# Redesigning a nanobody against the GTP-binding protein EngB

The target, probable GTP-binding protein EngB from Gammaproteobacteria: MSQYPKAKFIQSANNSDQFVRDIGAEVCFVGRSNSGKSSAINVIVNRRQFARTSKTPGRTQLVNFFELEENKRLVDLPGYGFALVSNSKKKHWGQILTHYFENRKSLHGVFMIIDIRRGLSEYDLDMLSISKFQKIPVHILMTKSDKLKRGEAKKRLLVLKSELEKSITVQLFSSLNREGLDEARMTLDGLLREEIKQKT

The starting nanobody (VHH), 118 residues long: QVQLVESGGGLVQAGGSLRLSCAASGSISGLEDMGWYRQAPGKERELVAAIDTFDGSTYYADSVKGRFTISRDNAKNTVYLQMNSLKPEDTAVYYCAATKSLTSENYWGQGTQVTVSS

Computed backbone of the complex, before any changes:
Amino acid sequence: MSQYPKAKFIQSANNSDQFVRDIGAEVCFVGRSNSGKSSAINVIVNRRQFARTSKTPGRTQLVNFFELEENKRLVDLPGYGFALVSNSKKKHWGQILTHYFENRKSLHGVFMIIDIRRGLSEYDLDMLSISKFQKIPVHILMTKSDKLKRGEAKKRLLVLKSELEKSITVQLFSSLNREGLDEARMTLDGLLREEIKQKT
Amino acid sequence: QVQLVESGGGLVQAGGSLRLSCAASGSISGLEDMGWYRQAPGKERELVAAIDTFDGSTYYADSVKGRFTISRDNAKNTVYLQMNSLKPEDTAVYYCAATKSLTSENYWGQGTQVTVSS
């Protein structure tokens, strides 16, 4: 049964004036398209093709808003299919991401999707940096854990945890064998329901 | 510092083929994508093809699909663009490009001229 049976697409945005009304709570998902982000979203929400991978570099790299429940959203930040886009498009995306993280009051947390075999990219480090500055909780899914033996996957989890601040949470995840699904769902639900303390 | 060196450009008649090469060297750890841009006189650079350096997945612009093939030799850190059924519209300077992330600037080669005569 679907975790969010009323989940539906709302709209896409190419700039901040196209963002969904900033009320309620939302959690954004970040990661490149081949990190397993779309598969993780679909498994977590229990819907086929709910989120789709973009293969076109820079084109249609849109912020996608999905309503999970009334005033509770999942925001699929562009899982850039290829990072090889013009420098002007990179600047445009940097401005959109910065604006989103700095000004989005309903943003309650970040799910960062990282293929366990790749590790952290420079993009991931940039997202961690802006999330830290804005005091937004980050939860990392180390995806495709089924591609490694259990011992190696656990070792990579522990190494990554040791490199990160304690406030950042990290788990193993596999869309294929559903490892970590319950933890991911509980974390997502908690972020969407909790009132996040904000600096005043 | 990533250095990109292109080769393989030249003059060819319409319907012909060329193979471009791009060798990467220097601080190449962390490159996510490599690919080819082209720029015709009076036009902006456009992405022609790209390849993911980790899993080998590819992208092609609609104007070149079915005619161009991008490939990678991991041992040589070299990316190739096989260009078949060339048209006069393919005439441009072709630039090898690489990047470490969506938020990092691109690295560029010097460019190599491809001229397709009718």

The site has a helical part, which includes the target's Tyr80, Phe82, Ala83, Leu84, Lys90, Glu122, Tyr123 and Asp126, and a basic part, where loops present Arg32, Arg117 and Arg118. The nanobody meets the arginines with CDR1 and CDR2 and lays CDR3 against the helices. Numbering is sequential along each chain, with no antibody scheme applied.

Nothing here is measured: structures and binding effects are all computational predictions. Each variant is built on, and compared with, the best design so far, which we call the working design.

## 1. D33V+M34L

Evaluated against the starting design, D33V+M34L is predicted to bind more weakly. Asp33 in CDR1 forms a salt bridge with the target's Arg32, accepts a hydrogen bond from the Ala83 backbone and lies against Phe82 and Leu84. Its neighbour Met34 only grazes Leu84. The variant cannot be placed reliably, so its new contacts are unknown. Valine can make neither polar interaction, which is a likely cost, though Leu34 may contribute.

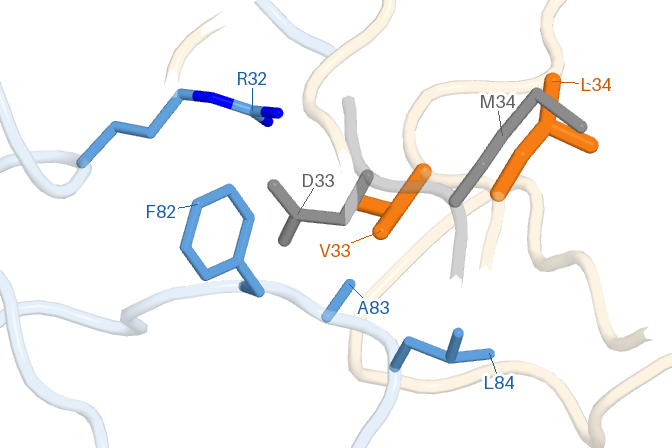
D33V+M34L near the target's Arg32, Phe82, Ala83 and Leu84, with old side chains gray, new ones orange and target residues blue. Only one of the repeated predictions is pictured each time, with dashes for its possible hydrogen bonds; the discussion ignores those that don't recur across predictions.

## 2. S101E+L102I

With S101E+L102I, the modelled hold on the target is much looser. In CDR3, Ser101 sits against the target's Glu122 and Tyr123 and hydrogen-bonds through its backbone to Lys90, while Leu102 rests on Tyr80 and Ala83. No dependable pose emerges. A glutamate beside Glu122 would invite repulsion, and isoleucine branches closer to the backbone than leucine, so either could upset the loop.

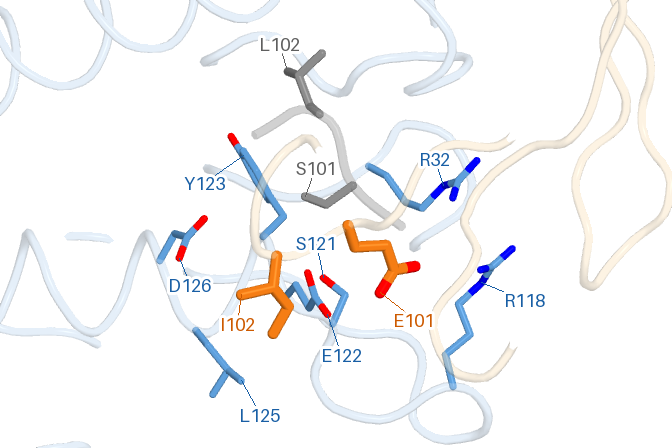
S101E+L102I laid onto the earlier design's pose, near the target's Glu122, Tyr123 and Asp126.

## 3. S101R+E105D

The S101R+E105D variant shows far poorer predicted binding. Arginine at 101 might complement the target's Glu122, while aspartate shortens the CDR3 side chain that touches Asn87, but the model finds no convincing placement. Long side chains of either charge at 101 have now accompanied large losses, which suggests a shortage of room. Neither was tried alone, however.

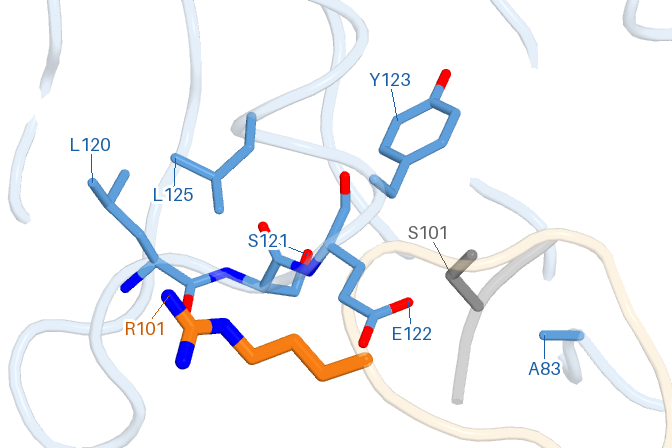
S101R laid onto the earlier design's pose, near the target's Ser121, Glu122 and Tyr123.

## 4. L102R+S104K

For L102R+S104K, computed binding worsens. The binder's Ser104 hydrogen-bonds to the target's Glu122 and, through its backbone, to Lys90. The variant's pose is uncertain, but lysine here would bring like charge toward Lys90. Arginine at 102 also puts a charge where leucine had nonpolar contact with Tyr80 and Ala83. Both are plausible penalties.

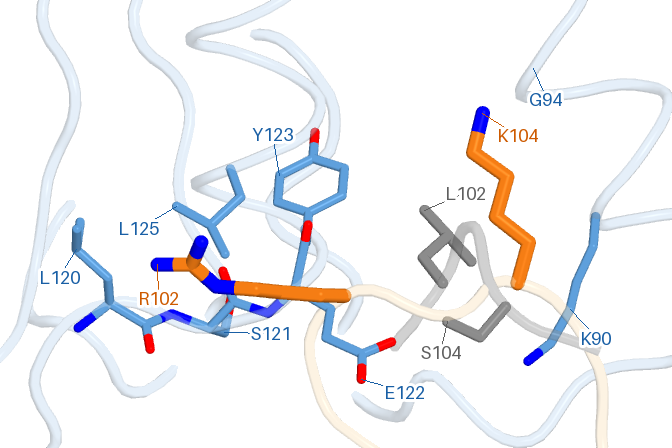
L102R+S104K laid onto the earlier design's pose, near the target's Lys90, Glu122 and Tyr123.

## 5. D55Q+T103H

In the prediction, D55Q+T103H looks like a worse binder than the working design. Asp55 in CDR2 hydrogen-bonds to the target's Asn34, and Thr103 in CDR3 leans on Tyr123 while hydrogen-bonding to Asp126. Glutamine and histidine can also form hydrogen bonds, but their reach and geometry differ. With no trustworthy pose, we cannot tell which replacement fits badly.

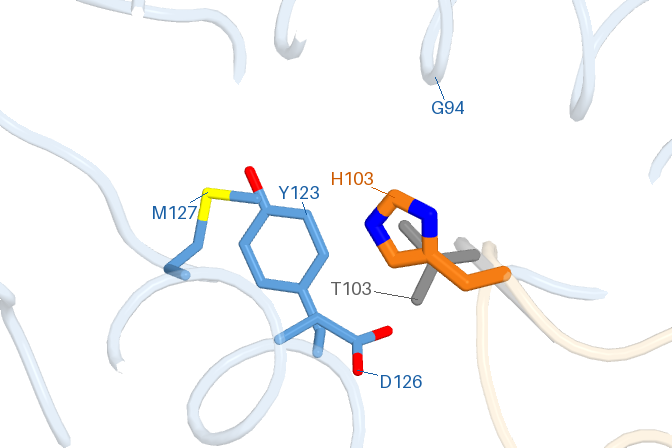
T103H beside the target's Gly94, Tyr123, Asp126 and Met127.

## 6. L102S

L102S gives a large loss of predicted affinity. This time the effect belongs to a single replacement, and the binder no longer settles into a well-defined position. Serine is too small and polar to cover the target's Tyr80 and Ala83 as leucine does, so that hydrophobic contact probably helps anchor CDR3.

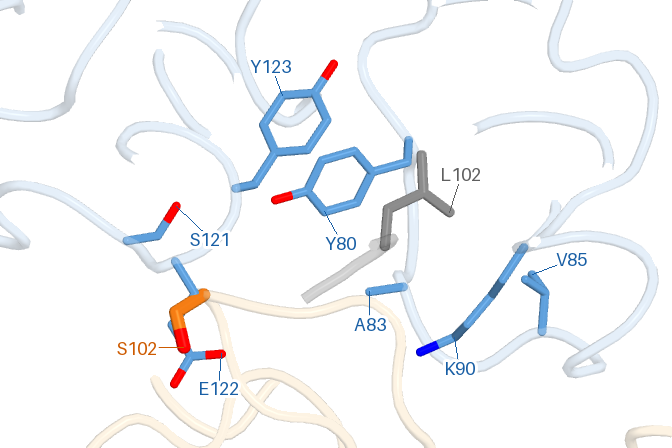
L102S laid onto the earlier design's pose, near the target's Tyr80, Ala83 and Tyr123.

## 7. T99S+N106Q

We next evaluate T99S+N106Q, which is predicted to bind far more weakly than the working design. These residues lie at opposite ends of CDR3, and both hydrogen-bond to the target's Lys90. Thr99 also touches Ala83 and Leu84, while Asn106 bonds to the Val85 backbone and, through its own backbone, to Asn87.

The replacements look conservative, yet the pose becomes unreliable. Losing threonine's methyl group may weaken packing, and glutamine's extra carbon may carry the amide past its partners.

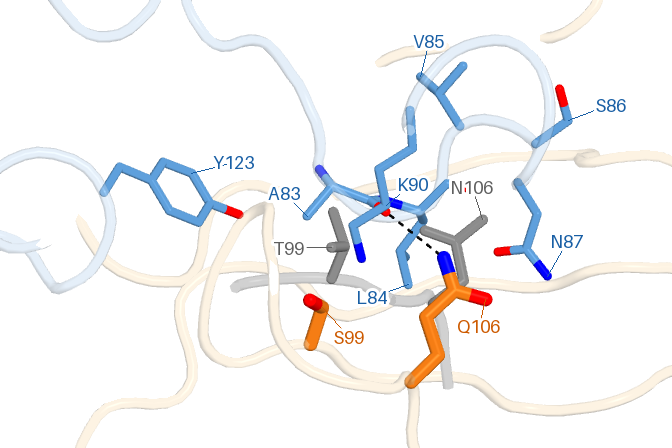
T99S+N106Q beside the target's Ala83, Leu84, Val85, Asn87 and Lys90.

## 8. G30D+T103L

The change G30D+T103L tightens the modelled hold on the target. Leucine at 103 gives up threonine's hydrogen bond to the target's Asp126, but still lies against Asp126 and Tyr123 and now reaches Leu97. Added hydrophobic contact may be worth more here than the polar bond.

In CDR1, Gly30 had no persistent contact, and Asp30 brings like charge close to the target's Glu122. That makes leucine the likelier source of the gain, although the two are not separated. Both replacements enter the working design.

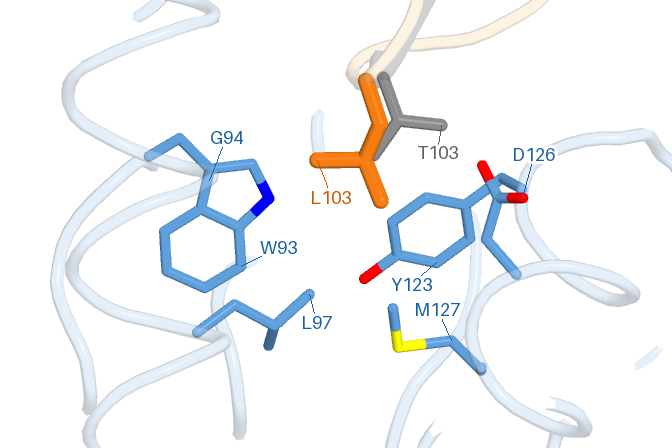
T103L among the target's Gly94, Leu97, Tyr123 and Asp126.

## 9. F54D+Y59I

F54D+Y59I shows much poorer binding in the calculation. It removes two aromatic side chains from CDR2: Phe54, which lies against the target's Arg117 and Arg118, and Tyr59, which touches Pro57 and Phe82. The variant has no credible pose. Aspartate might seem a good match for arginines, but it lacks the broad face a ring offers them. That could explain the loss, though Ile59 may share the responsibility.

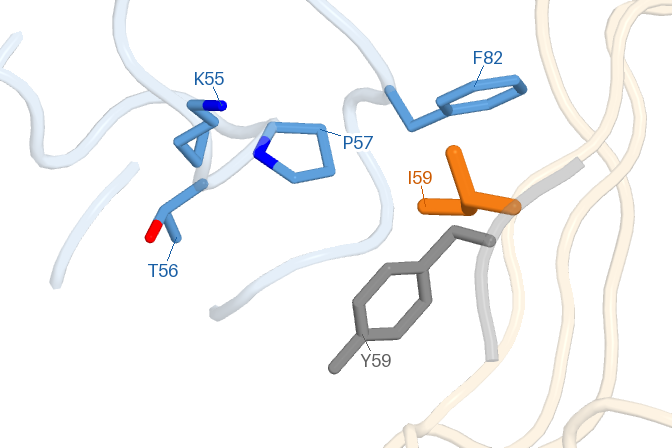
Y59I beside the target's Thr56, Pro57 and Phe82.

## 10. I51M+K100N

With I51M+K100N, predicted binding worsens sharply. Ile51 in CDR2 only brushes the target's Phe82, and Lys100 in CDR3 lies against Glu122. Asparagine removes a positive charge from beside that acid, and methionine could alter the support beneath CDR2. The variant's placement is unresolved, and such modest contacts do not explain the size of the loss.

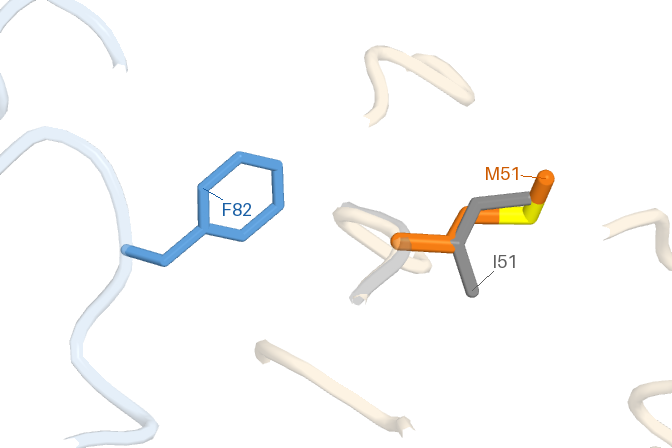
I51M laid onto the earlier design's pose, near the target's Phe82.

## 11. Y59N+L103F

Y59N+L103F looks like a better binder than the working design in the model. Phe103 trades leucine's contacts with the target's Leu97 and Tyr123 for one with Gly94, and stays against Asp126. Glycine leaves an open patch on a helix, which may suit a flat ring. Asn59 makes no lasting contact, so tyrosine's hold on Pro57 and Phe82 appears dispensable in this combination.

CDR1 rearranges too. The binder's Glu32 loses its hydrogen bond to Tyr80 but gains a salt bridge with Arg118 and contact with Ser121, and Asp30 now touches Glu122. Asp33 lets go of Phe82 and the Ala83 backbone. The gain cannot be assigned to either replacement, and both are carried forward.

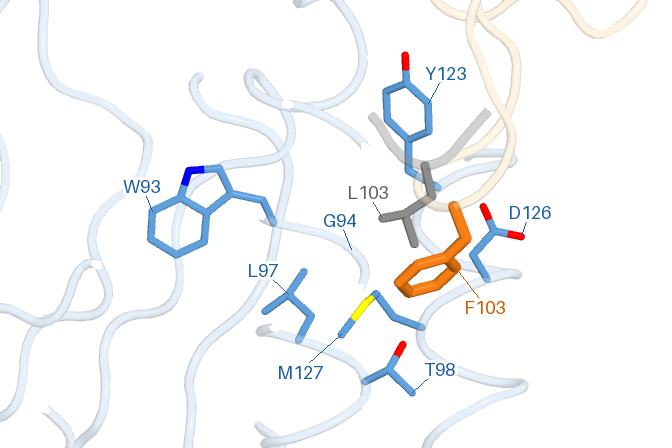
L103F among the target's Gly94, Leu97, Tyr123 and Asp126.

## 12. T99I

T99I brings a gain in predicted affinity. In the working design, Thr99 touches the target's Ala83, Leu84 and Tyr123 and hydrogen-bonds to Lys90. Isoleucine keeps only the Tyr123 contact, so its own interactions do not readily explain the result.

Elsewhere, the binder's Phe103 reaches Met127, and in the framework Leu47 meets Leu84 and Glu44 hydrogen-bonds to Ser88. Tyr37 loses Val85, and Asp33 loses its packing against Tyr123. A larger, still branched side chain may seat the whole binder better, which would also fit the loss seen when serine was tried here. Ile99 joins the working design.

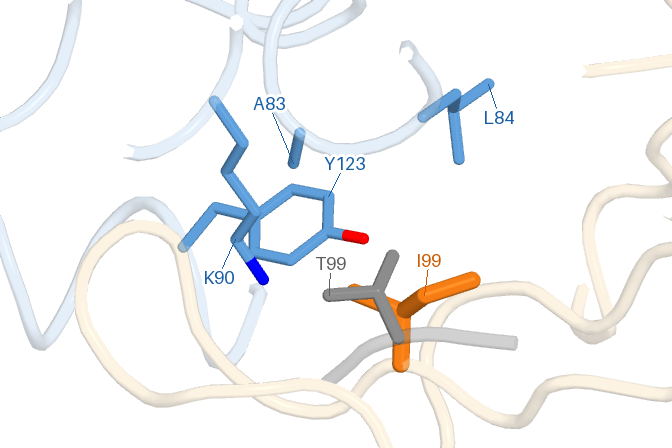
T99I beside the target's Ala83, Leu84, Lys90 and Tyr123.

## 13. D33K+S101D

On evaluation, D33K+S101D is expected to bind far more weakly than the working design. The binder's Asp33 still pairs with the target's Arg32, and now touches Leu84 and hydrogen-bonds to Tyr123. Ser101 bonds to Asp126 and, through its backbone, to Lys90. No reliable pose is found, but each replacement would set like charges together: Lys33 with Arg32, and Asp101 with Asp126. Either repulsion could be enough.

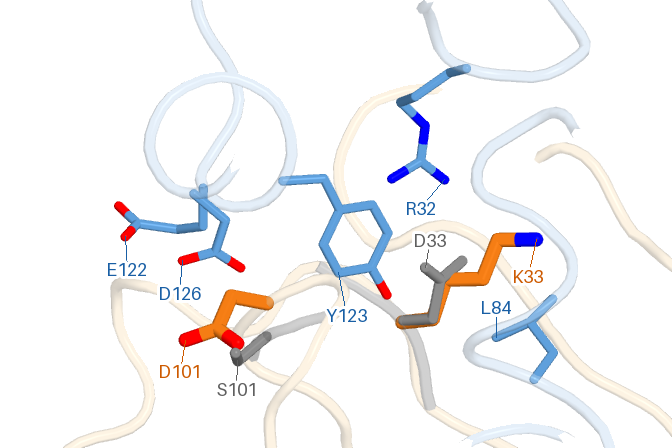
D33K+S101D laid onto the earlier design's pose, near the target's Arg32, Tyr123 and Asp126.

## 14. L102S

Made in the current working design, L102S leaves the computed hold much looser. Leu102 now nestles among the target's Tyr80, Phe82, Tyr123, Asp126 and Met127, with a backbone hydrogen bond to Asp126. Serine would leave this largely hydrophobic pocket unfilled, and again the binder's position is ill-defined. The same result in two backgrounds strengthens the case for leucine as an anchor.

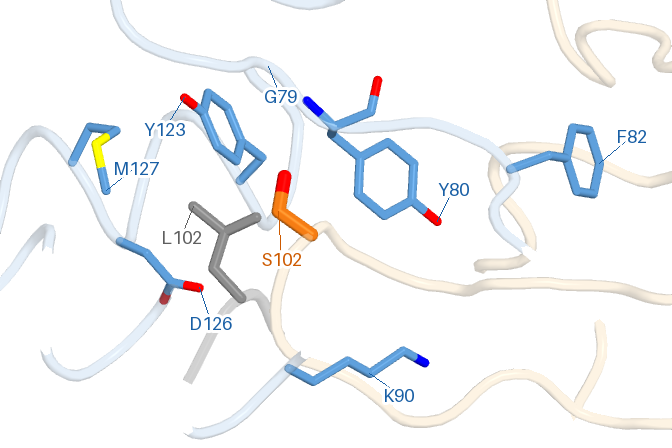
L102S among the target's Tyr80, Phe82, Tyr123 and Met127.

## 15. E32D

The E32D variant shows far poorer predicted binding. The binder's Glu32 forms salt bridges with the target's Arg32 and Arg118, lies along Ser121, Glu122 and Tyr123, and hydrogen-bonds to the Glu122 backbone. Aspartate keeps both salt bridges and adds packing and a backbone hydrogen bond with Arg32, but loses that whole neighbouring stretch.

The binder's Asp30 also leaves Glu122, Glu44 leaves Ser88, and Ile99 shifts from Tyr123 to Ala83. Since the charge is unchanged, glutamate's extra length appears to be what lets it engage both parts of the site.

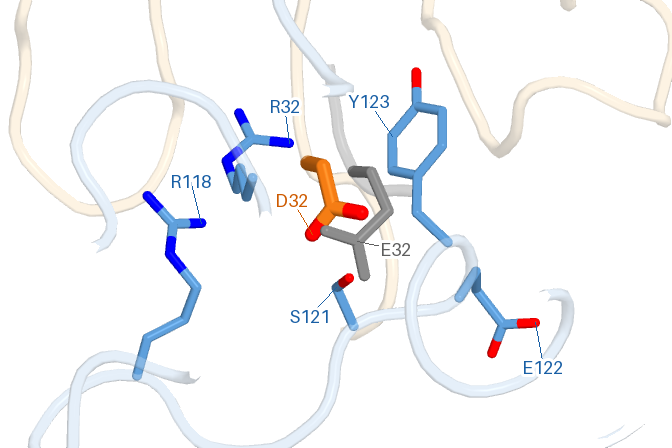
E32D among the target's Arg32, Arg118, Ser121, Glu122 and Tyr123.

## 16. D33M+F103Q

For D33M+F103Q, modelled binding worsens greatly. Methionine at 33 cannot keep the salt bridge to the target's Arg32. Glutamine at 103 puts a flexible, polar group where the ring covers Gly94, Asp126, Met127 and Ile130. The pose is too uncertain to show new contacts, and both losses probably matter.

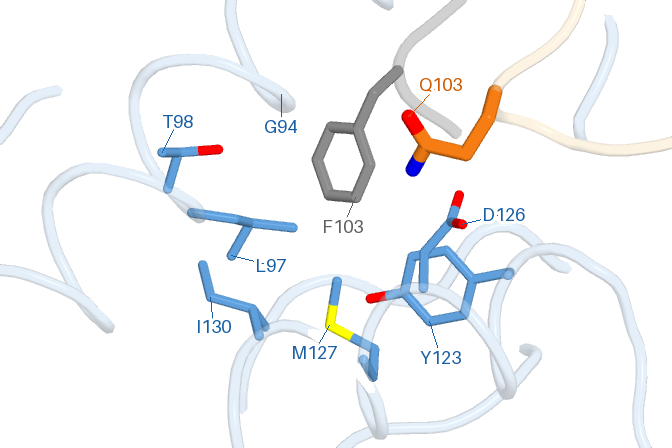
F103Q near the target's Gly94, Asp126, Met127 and Ile130.

## What the target asks of a binder

The best design overall comes from variant 12 and differs from the start by G30D+Y59N+T99I+T103F. Its interface is modelled with confidence, and it is predicted to bind far better than the starting nanobody.

Its sequence: QVQLVESGGGLVQAGGSLRLSCAASGSISDLEDMGWYRQAPGKERELVAAIDTFDGSTNYADSVKGRFTISRDNAKNTVYLQMNSLKPEDTAVYYCAAIKSLFSENYWGQGTQVTVSS

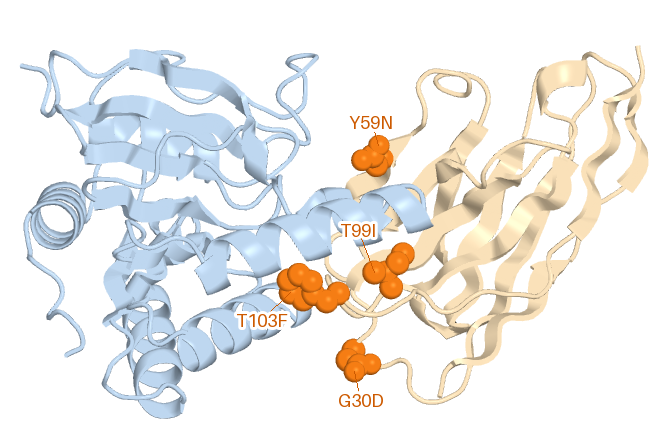
The whole final complex, with the target pale blue, the binder pale orange and the side chains that differ from the start as orange spheres.

The predictions favor hydrophobic side chains in CDR3 against the target's helices. Leucine at 102 fills the pocket around Tyr80, Phe82, Tyr123 and Met127, phenylalanine at 103 covers Gly94, Met127 and Ile130, and isoleucine at 99 rests on Tyr123. The evidence is cleanest at 99 and 102, where single replacements were tried. Among these residues, a small, neutral serine at 101 suits the approach to Asp126, and the binder's Ser101, Ser104 and Asn106 all hydrogen-bond to Lys90.

Facing the target's Arg32 and Arg118, the models favor acids of the right length: glutamate at 32 and aspartate at 33, alongside Asp52, which was never varied. The ring of the binder's Phe54, against Arg117 and Arg118, also seems worth keeping. Asp30 and Asn59 are tolerated, but neither has a demonstrated benefit of its own.

The clearest things to avoid are shortening the binder's Glu32 and putting a small polar residue at 102. Paired replacements also argue, less firmly, against removing the acid at 33, adding charge at 101 or placing a larger polar side chain at 103.